# Design review: a nanobody against nucleoid-associated protein MYPE8070

The target was nucleoid-associated protein MYPE8070 from Mycoplasmoidaceae.

Target sequence: MNMQKMLQQAKALQSKMEKKIKEFEQEEFEFVYQKSITIQIKGNYEIIKMDINKELIDPEDKTMLEEMISEAINEAISAITEEKEKITKGAMPF

Starting nanobody, numbered sequentially along the chain: QVQLQESGGGLVQPGGSLRLSCAASGFSVSDYGMSWVRQAPGEGREWVSSIAAIGGTIYYADSVKGRFTIARDNVKNTLYLLMDSLKSDDTAVYYCARAYYLTRADGADYWGQGTQVTVSS

The predicted pose of the binder on its target:
Amino acid sequence: MNMQKMLQQAKALQSKMEKKIKEFEQEEFEFVYQKSITIQIKGNYEIIKMDINKELIDPEDKTMLEEMISEAINEAISAITEEKEKITKGAMPF
Amino acid sequence: QVQLQESGGGLVQPGGSLRLSCAASGFSVSDYGMSWVRQAPGEGREWVSSIAAIGGTIYYADSVKGRFTIARDNVKNTLYLLMDSLKSDDTAVYYCARAYYLTRADGADYWGQGTQVTVSS
């Protein structure tokens, strides 16, 4: 077993993983929450655009709107995080 | 129940044209990102084109830009791929997908069963 060769392979794998993560961060996603909120968002979590169904906009129930927006964003974040995790797990040498 | 059914594939000579259709049920094609993805024999899946729900932004893979056109018909609830100037490298099974990943082959929650496109003399 050659320790220097194993270290070189680990460094190469880390560099490849970092490149894949940078590419992922620029990729674009579009998530639909309960047919009411659509979010365009990048792999670095930058929201590009959001569309909210006008029927959710009720001046007498601002709490419901706030909760639905929060849930839509959190679901998009969770989905992107899950996809990003696949890159790091798929890059592991073991 | 969400379903996607592709059609319109076939055998065509190089330089020829085809129009693929994807009939959707259980949702509106205007409410979700939609993609075409293809898979050649013995190869992985390759993303071809997408159309976003918000703003209808259209994306093409470099390999098909200027030759393929994605479109959707909200009345018929159908996604299209118009393929012109076909080459042998375009031979593949073409899949329609409801996509959350607008520029990659592996970011979809529903897939059709595919339609074969064969470009040969």
């Amino acid at each position: 077993m050659n320790m220097q060769k194993m270290l070189q392979q680990a460094k190469a794998l880390q560099s490849k993983m970092e490149k894949k993560i940078k590419e992922f961060e620029q990729e674009e996603f579009e998530f639909v929450y309960q047919k009411s909120i659509t979010i365009q968002i990048k792999g670095n979590y930058e929201i590009i655009k959001m569309d909210i169904n006008k029927e959710l906009i009720d001046p007498e129930d601002k709490t419901m709107l706030e909760e639905m927006i929060s849930e839509a964003i959190n679901e998009a974040i969770s989905a992107i995080t899950e996809e990003k995790e696949k890159i790091t797990k798929g890059a592991m040498p073991f | 129940q969400v379903q996607l059914q592709e059609s319109g594939g076939g055998l065509v000579q190089p330089g020829g044209s085809l129009r693929l259709s994807c009939a959707a049920s259980g949702f509106s094609v205007s409410d979700y990102g939609m993609s075409w993805v293809r898979q050649a024999p013995g190869e992985g899946r390759e993303w071809v084109s997408s159309i976003a729900a918000i703003g209808g932004t259209i994306y093409y893979a470099d390999s098909v830009k200027g030759r393929f056109t994605i479109a959707r018909d909200n009345v018929k609830n159908t996604l299209y791929l118009l393929m012109d100037s076909l080459k042998s490298d375009d031979t593949a099974v073409y899949y329609c997908a409801r996509a959350y990943y607008l520029t990659r082959a592996d970011g979809a929650d529903y897939w059709g069963q595919g339609t074969q496109v064969t470009v040969s003399s």

All structures and binding outcomes here are computed predictions, and none was checked by experiment.

## 1. A53F/Y100F

Binder residues A53 in CDR2 and Y100 in CDR3 both made backbone hydrogen bonds with target E30, and Y100 also lay against target F31. Our model estimated that A53F/Y100F diminished binding, so the starting design was kept.

The mutant could not be placed reliably on the target. Either the added bulk at position 53 or the lost hydroxyl at position 100 could have been responsible.

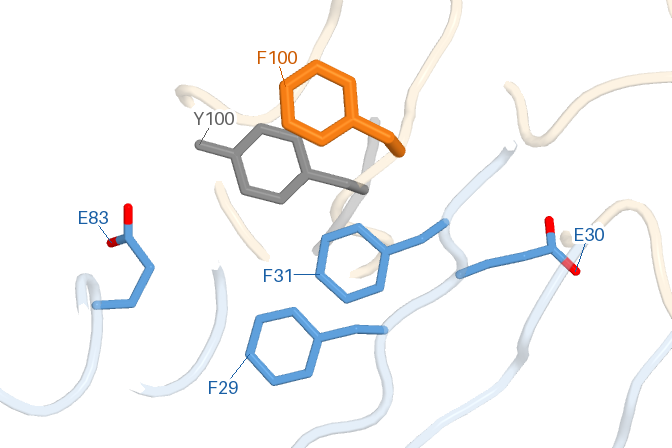
Y100F is shown near target F29, E30, F31 and E83, with the old side chain gray, the new one orange and target residues blue. Throughout, dashed lines are the polar contacts of just the one model drawn; the text counts only contacts that most of the models share.

## 2. G55E

Here G55E was examined, at a CDR2 glycine that had no lasting contact with the target. Predicted binding was essentially unaffected, and the starting design stayed.

The new glutamate rested against target K49 and formed a salt bridge with it. That attraction may have only repaid the cost of restraining and partly desolvating the charged side chains.

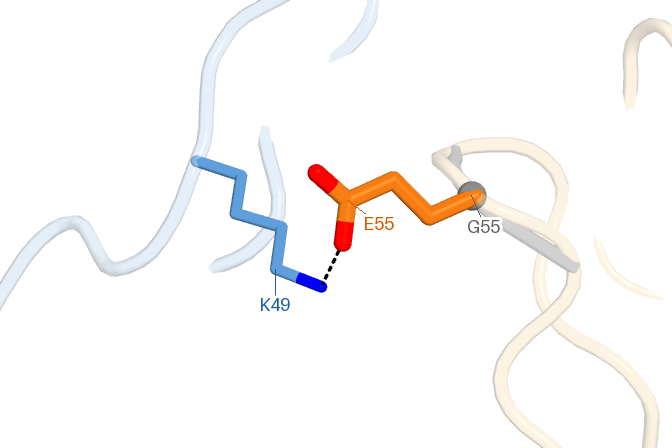
G55E is shown with target K49.

## 3. Y101G

Y101G removed a CDR3 side chain that touched target F24, E27 and F29 and hydrogen-bonded to E27. Set against the starting design, the mutant was predicted to bind more weakly and was dropped.

No dependable binding mode emerged. Glycine probably left the target's phenylalanines uncovered and made the loop more flexible.

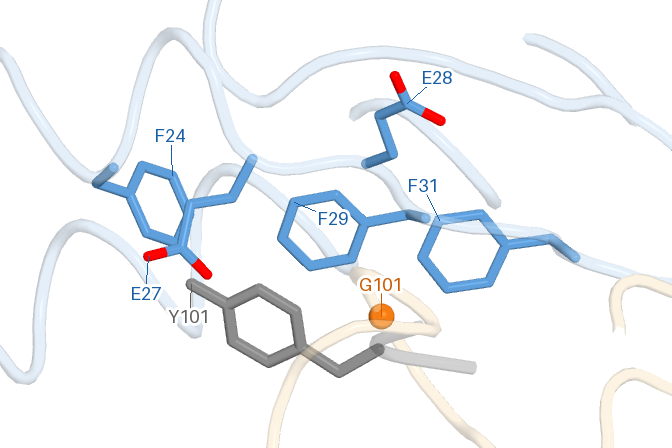
Y101G is overlaid on the earlier design's pose, near target F24, E27 and F29.

## 4. I54T

Binder I54 in CDR2 nestled against target T38, K49, M50 and D51, while its backbone hydrogen-bonded to target E30. The I54T mutant was expected to bind far less avidly than the starting design and was set aside.

Its position on the target was uncertain. Threonine is branched like isoleucine but smaller and more polar, which suggests that this patch of strands needed more nonpolar surface against it.

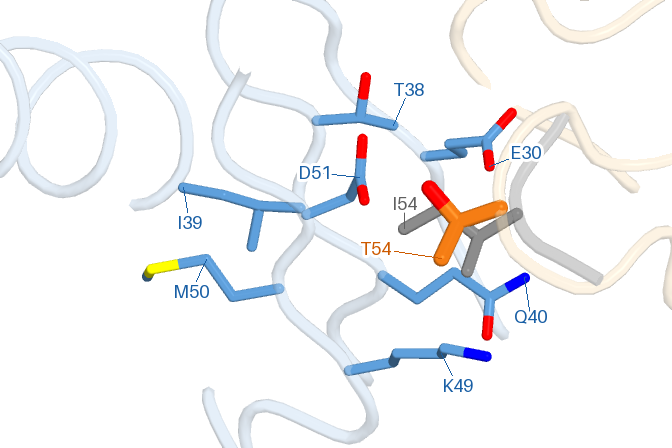
I54T is shown among target E30, T38, K49, M50 and D51.

## 5. G33N/L102K

Binder G33 in CDR1 made a backbone hydrogen bond to target E30. In CDR3, L102 leaned on that same glutamate and paired backbone to backbone with target E28. Our model estimated that G33N/L102K greatly diminished binding, and neither substitution was kept.

The modelled complex was too uncertain to give contacts. Both substitutions altered the surroundings of target E30, and this mutant alone could not separate their effects.

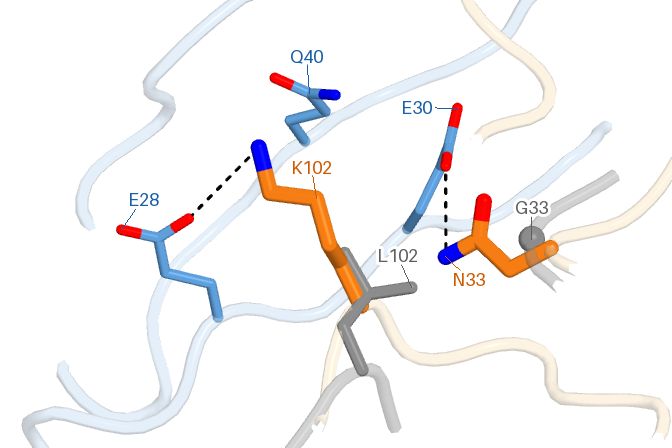
G33N and L102K are shown with target E28, E30 and Q40.

## 6. L102K

Here L102K was examined alone, replacing the leucine that bonded to the backbone of target E28 and touched target E30. Predicted binding was diminished, so the starting design remained.

There was again no reliable pose. Lysine might seem suited to the nearby glutamates, but leucine's nonpolar packing apparently mattered more. The loss was smaller than with G33N/L102K, implying that G33N had added harm in that pair.

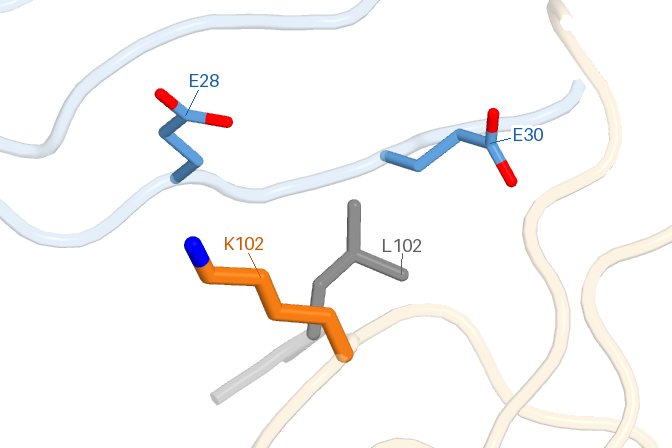
L102K is shown beside target E28 and E30.

## 7. A53N

A53N put an amide on the small CDR2 residue whose backbone bonded to target E30. Compared with the starting design, the mutant was computed to bind more weakly and was not kept.

It had no trustworthy placement. The position may have little room beyond a methyl group, which would also fit the result for A53F/Y100F.

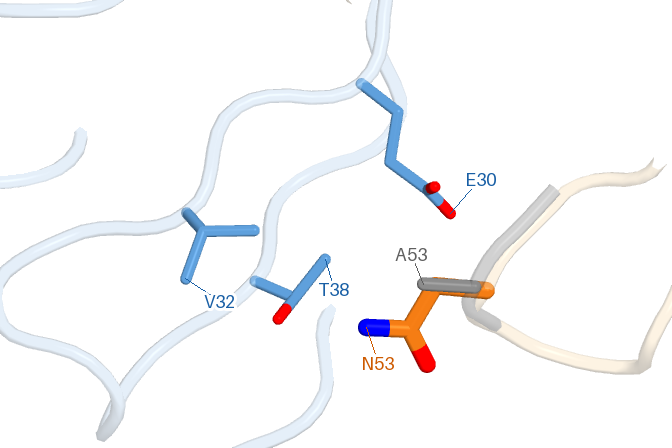
A53N is shown with target E30, V32 and T38.

## 8. I54D

I54D placed a short acidic side chain where the binder's isoleucine had covered target T38, K49, M50 and D51. The mutant was predicted to bind much less avidly than the starting design, which was retained.

No clear binding mode was found. Aspartate could in principle pair with target K49, but lost hydrophobic contact and a like charge near target D51 probably outweighed any attraction.

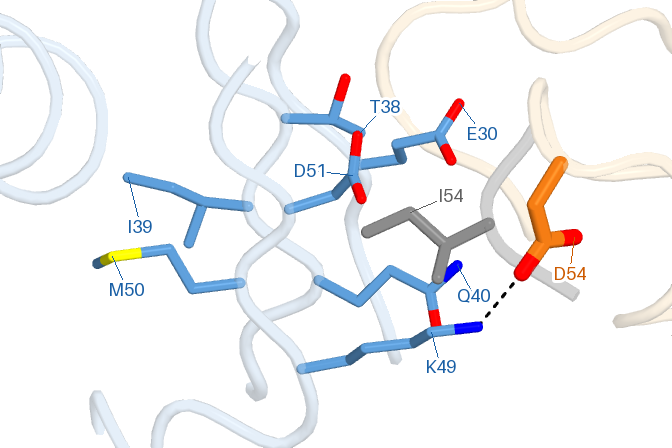
I54D is shown among target T38, K49, M50 and D51.

## 9. I54Q

I54Q offered a longer, uncharged side chain in place of the isoleucine lying on target T38, K49, M50 and D51. Our model estimated that it sharply diminished binding, and the starting design stood.

This complex was also poorly defined. With threonine, aspartate and glutamine all faring badly, the likely requirement was hydrophobic bulk, which neither length nor neutrality could replace.

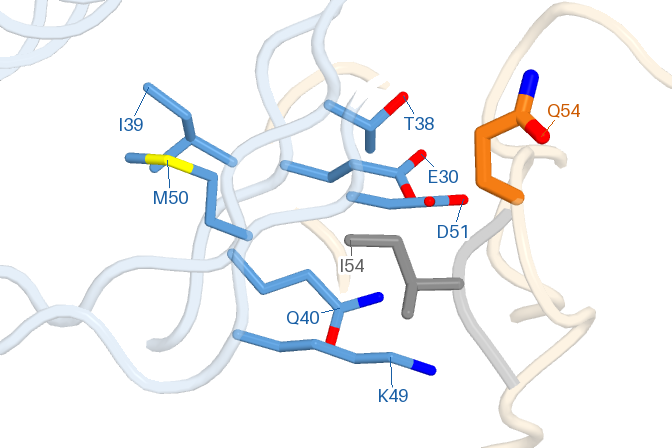
I54Q is shown with target T38, Q40, K49, M50 and D51.

## 10. G33A/G55E

Here G33A/G55E was examined. Binder G33 had bonded through its backbone to target E30, while binder G55 had no regular partner. Predicted binding was enhanced, and the mutant became the best design so far.

Binder A33 now packed against target E30 in place of the hydrogen bond, and binder E55 formed a salt bridge with target K49. In CDR3, L102 gained contact with target Q40, and Y101 lost its hydrogen bond to target E27. Because G55E alone had been neutral, the gain probably came from G33A, by itself or in combination. A methyl group may have filled a space too tight for asparagine.

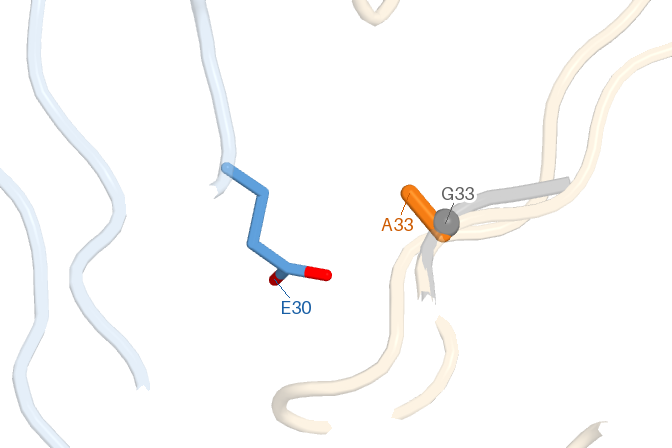
G33A is shown beside target E30.

## 11. R104N

R104N shortened and neutralized a CDR3 arginine that still touched target E27 but no longer formed the salt bridge seen in the starting design. The mutant was expected to bind more avidly than the best design so far, and R104N was carried forward.

The asparagine only grazed target E27, so the contacts did not explain the improvement.

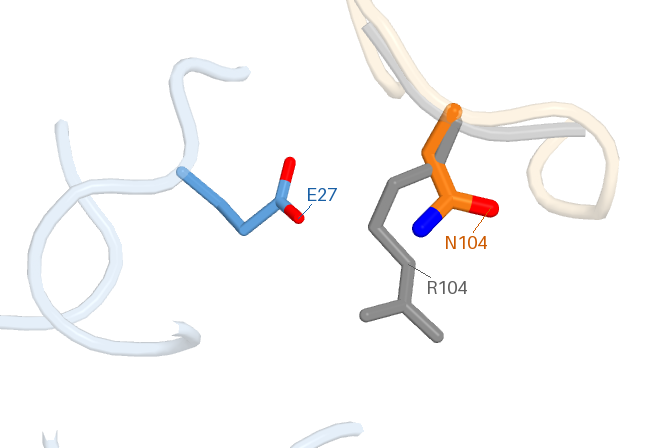
R104N is shown with target E27.

## 12. Y101R

By this stage, binder Y101 lay against target E27, F29 and E83 and hydrogen-bonded to E83. Our model estimated that Y101R boosted binding, and it joined G33A/G55E/R104N in the best design so far.

The arginine packed against target F24 and F29 and formed salt bridges with E27, in a target loop, and E83, in a target helix. It probably suited this mixed site because its long side chain could cover aromatic rings while its charged tip reached the acids. Glycine had offered neither.

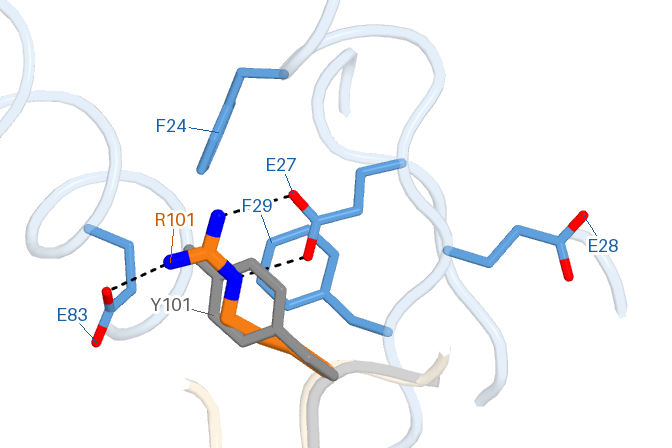
Y101R is shown among target F24, E27, F29 and E83.

## 13. E55Q

Here E55Q was examined, removing the charge from the binder glutamate that paired with target K49. Modelled binding was about the same, and E55 was retained.

Glutamine still touched target K49 but made no salt bridge. As with G55E alone, the result suggested that this ion pair contributed little.

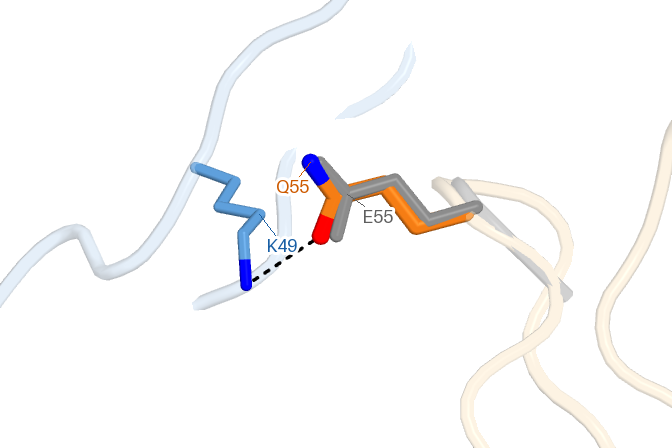
E55Q is shown beside target K49.

## 14. Y32R/A52T

Binder Y32 in CDR1 rested on target V32, and binder A52 in CDR2 only brushed target E30 and Q40. The Y32R/A52T mutant and the best design so far were predicted to bind about equally, so neither substitution was adopted.

Both new residues kept their predecessors' contacts, and binder I54 gained a backbone hydrogen bond to target Q40. The two positions seemed tolerant, although opposing effects could have cancelled.

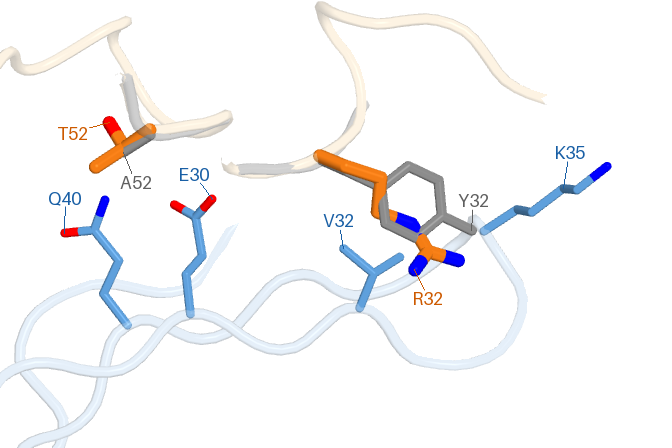
Y32R and A52T are shown with target E30, V32, K35 and Q40.

## 15. I54S

I54S trimmed the binder isoleucine that now spanned target T38, Q40, K49, M50 and D51 and bonded through its backbone to target E30. The mutant was expected to bind less avidly than the best design so far and was discarded.

Serine kept the backbone hydrogen bond but lost all the packing, again pointing to a need for hydrophobic bulk. The penalty was milder than for the earlier polar replacements, perhaps because the rest of the interface had since improved.

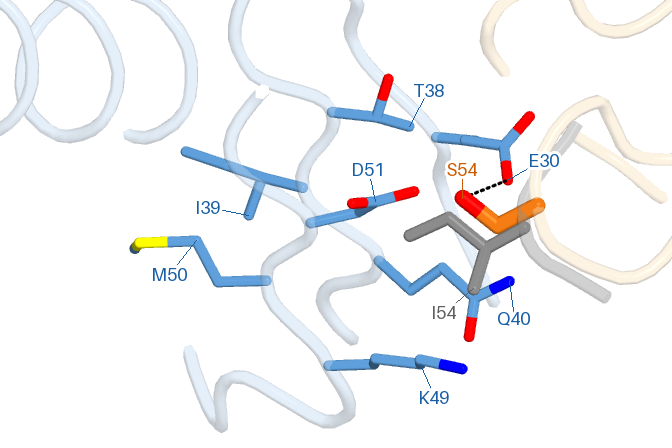
I54S is shown among target E30, T38, Q40, K49, M50 and D51.

## 16. Y32R/L102F

Binder Y32 touched target V32, while binder L102 lay across target E28, F29 and E30 and paired with the backbone of E28. Our model estimated that Y32R/L102F severely diminished binding, and the best design so far was unchanged.

Binder R32 still met target V32. Binder F102 kept the backbone bond and its contacts with target E28 and E30, but lost target F29. Since Y32R had been tolerated alongside A52T, L102F was the likelier cause, though it was not tested alone. A rigid ring may have fitted the strand less well than leucine, but the modest change in contacts did not fully explain so large a loss.

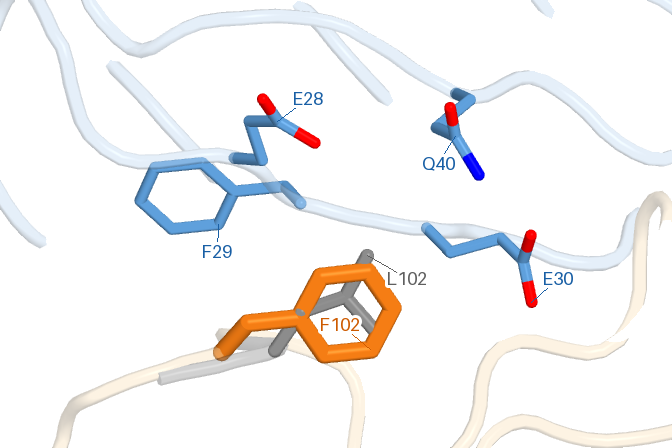
L102F is shown with target E28, F29, E30 and Q40.

## 17. Y100D

Here Y100D was examined. The binder's tyrosine paired with the backbone of target E30, touched target F31 and E83, and hydrogen-bonded to E83. Predicted binding was greatly diminished, and Y100 stayed.

The mutant had no credible pose. Aspartate probably gave up the aromatic packing while bringing negative charge to an already acidic surface.

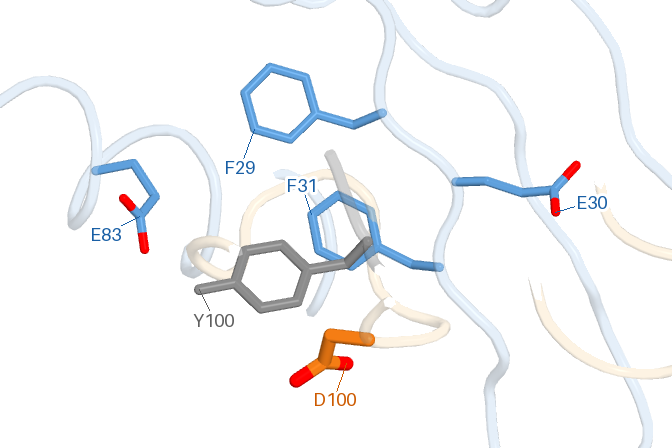
Y100D is overlaid on the earlier design's pose, near target F29, E30, F31 and E83.

## The final design and what the predictions favor

The best design overall was mutant 12, which carried G33A/G55E/Y101R/R104N. It was predicted to bind far better than the starting design, and its interface was modelled with confidence.

Final sequence: QVQLQESGGGLVQPGGSLRLSCAASGFSVSDYAMSWVRQAPGEGREWVSSIAAIEGTIYYADSVKGRFTIARDNVKNTLYLLMDSLKSDDTAVYYCARAYRLTNADGADYWGQGTQVTVSS

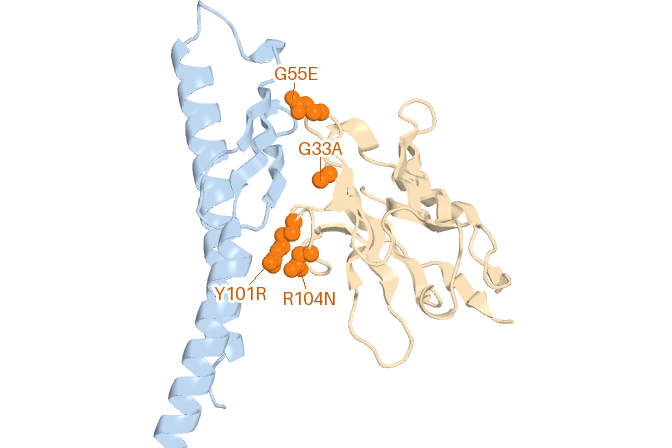
The whole final complex is shown with the target pale blue, the binder pale orange and the side chains that differ from the start as orange spheres.

The predictions favor a binder that grips the target strand from E28 to V32 through backbone hydrogen bonds, made here by binder residues 53, 54, 100 and 102. Around those bonds, they favor a hydrophobic isoleucine at binder position 54, tyrosine at 100 against target F31 and E83, and leucine at 102. Position 101 does best with arginine, which serves both the aromatic target residues F24 and F29 and the acidic E27 and E83.

Near target E30, the preferred side chains are small, with alanine at binder positions 33 and 53. Asparagine is favored over arginine at 104 for no evident reason. Position 55 appears permissive, as do 32 and 52 with less certainty.

The predictions argue against polar replacements at binder position 54, aspartate at 100, glycine at 101, larger residues at 33 or 53, and lysine or probably phenylalanine at 102. Although the target site is acidic, added positive charge appears to help only where the side chain also preserves the packing.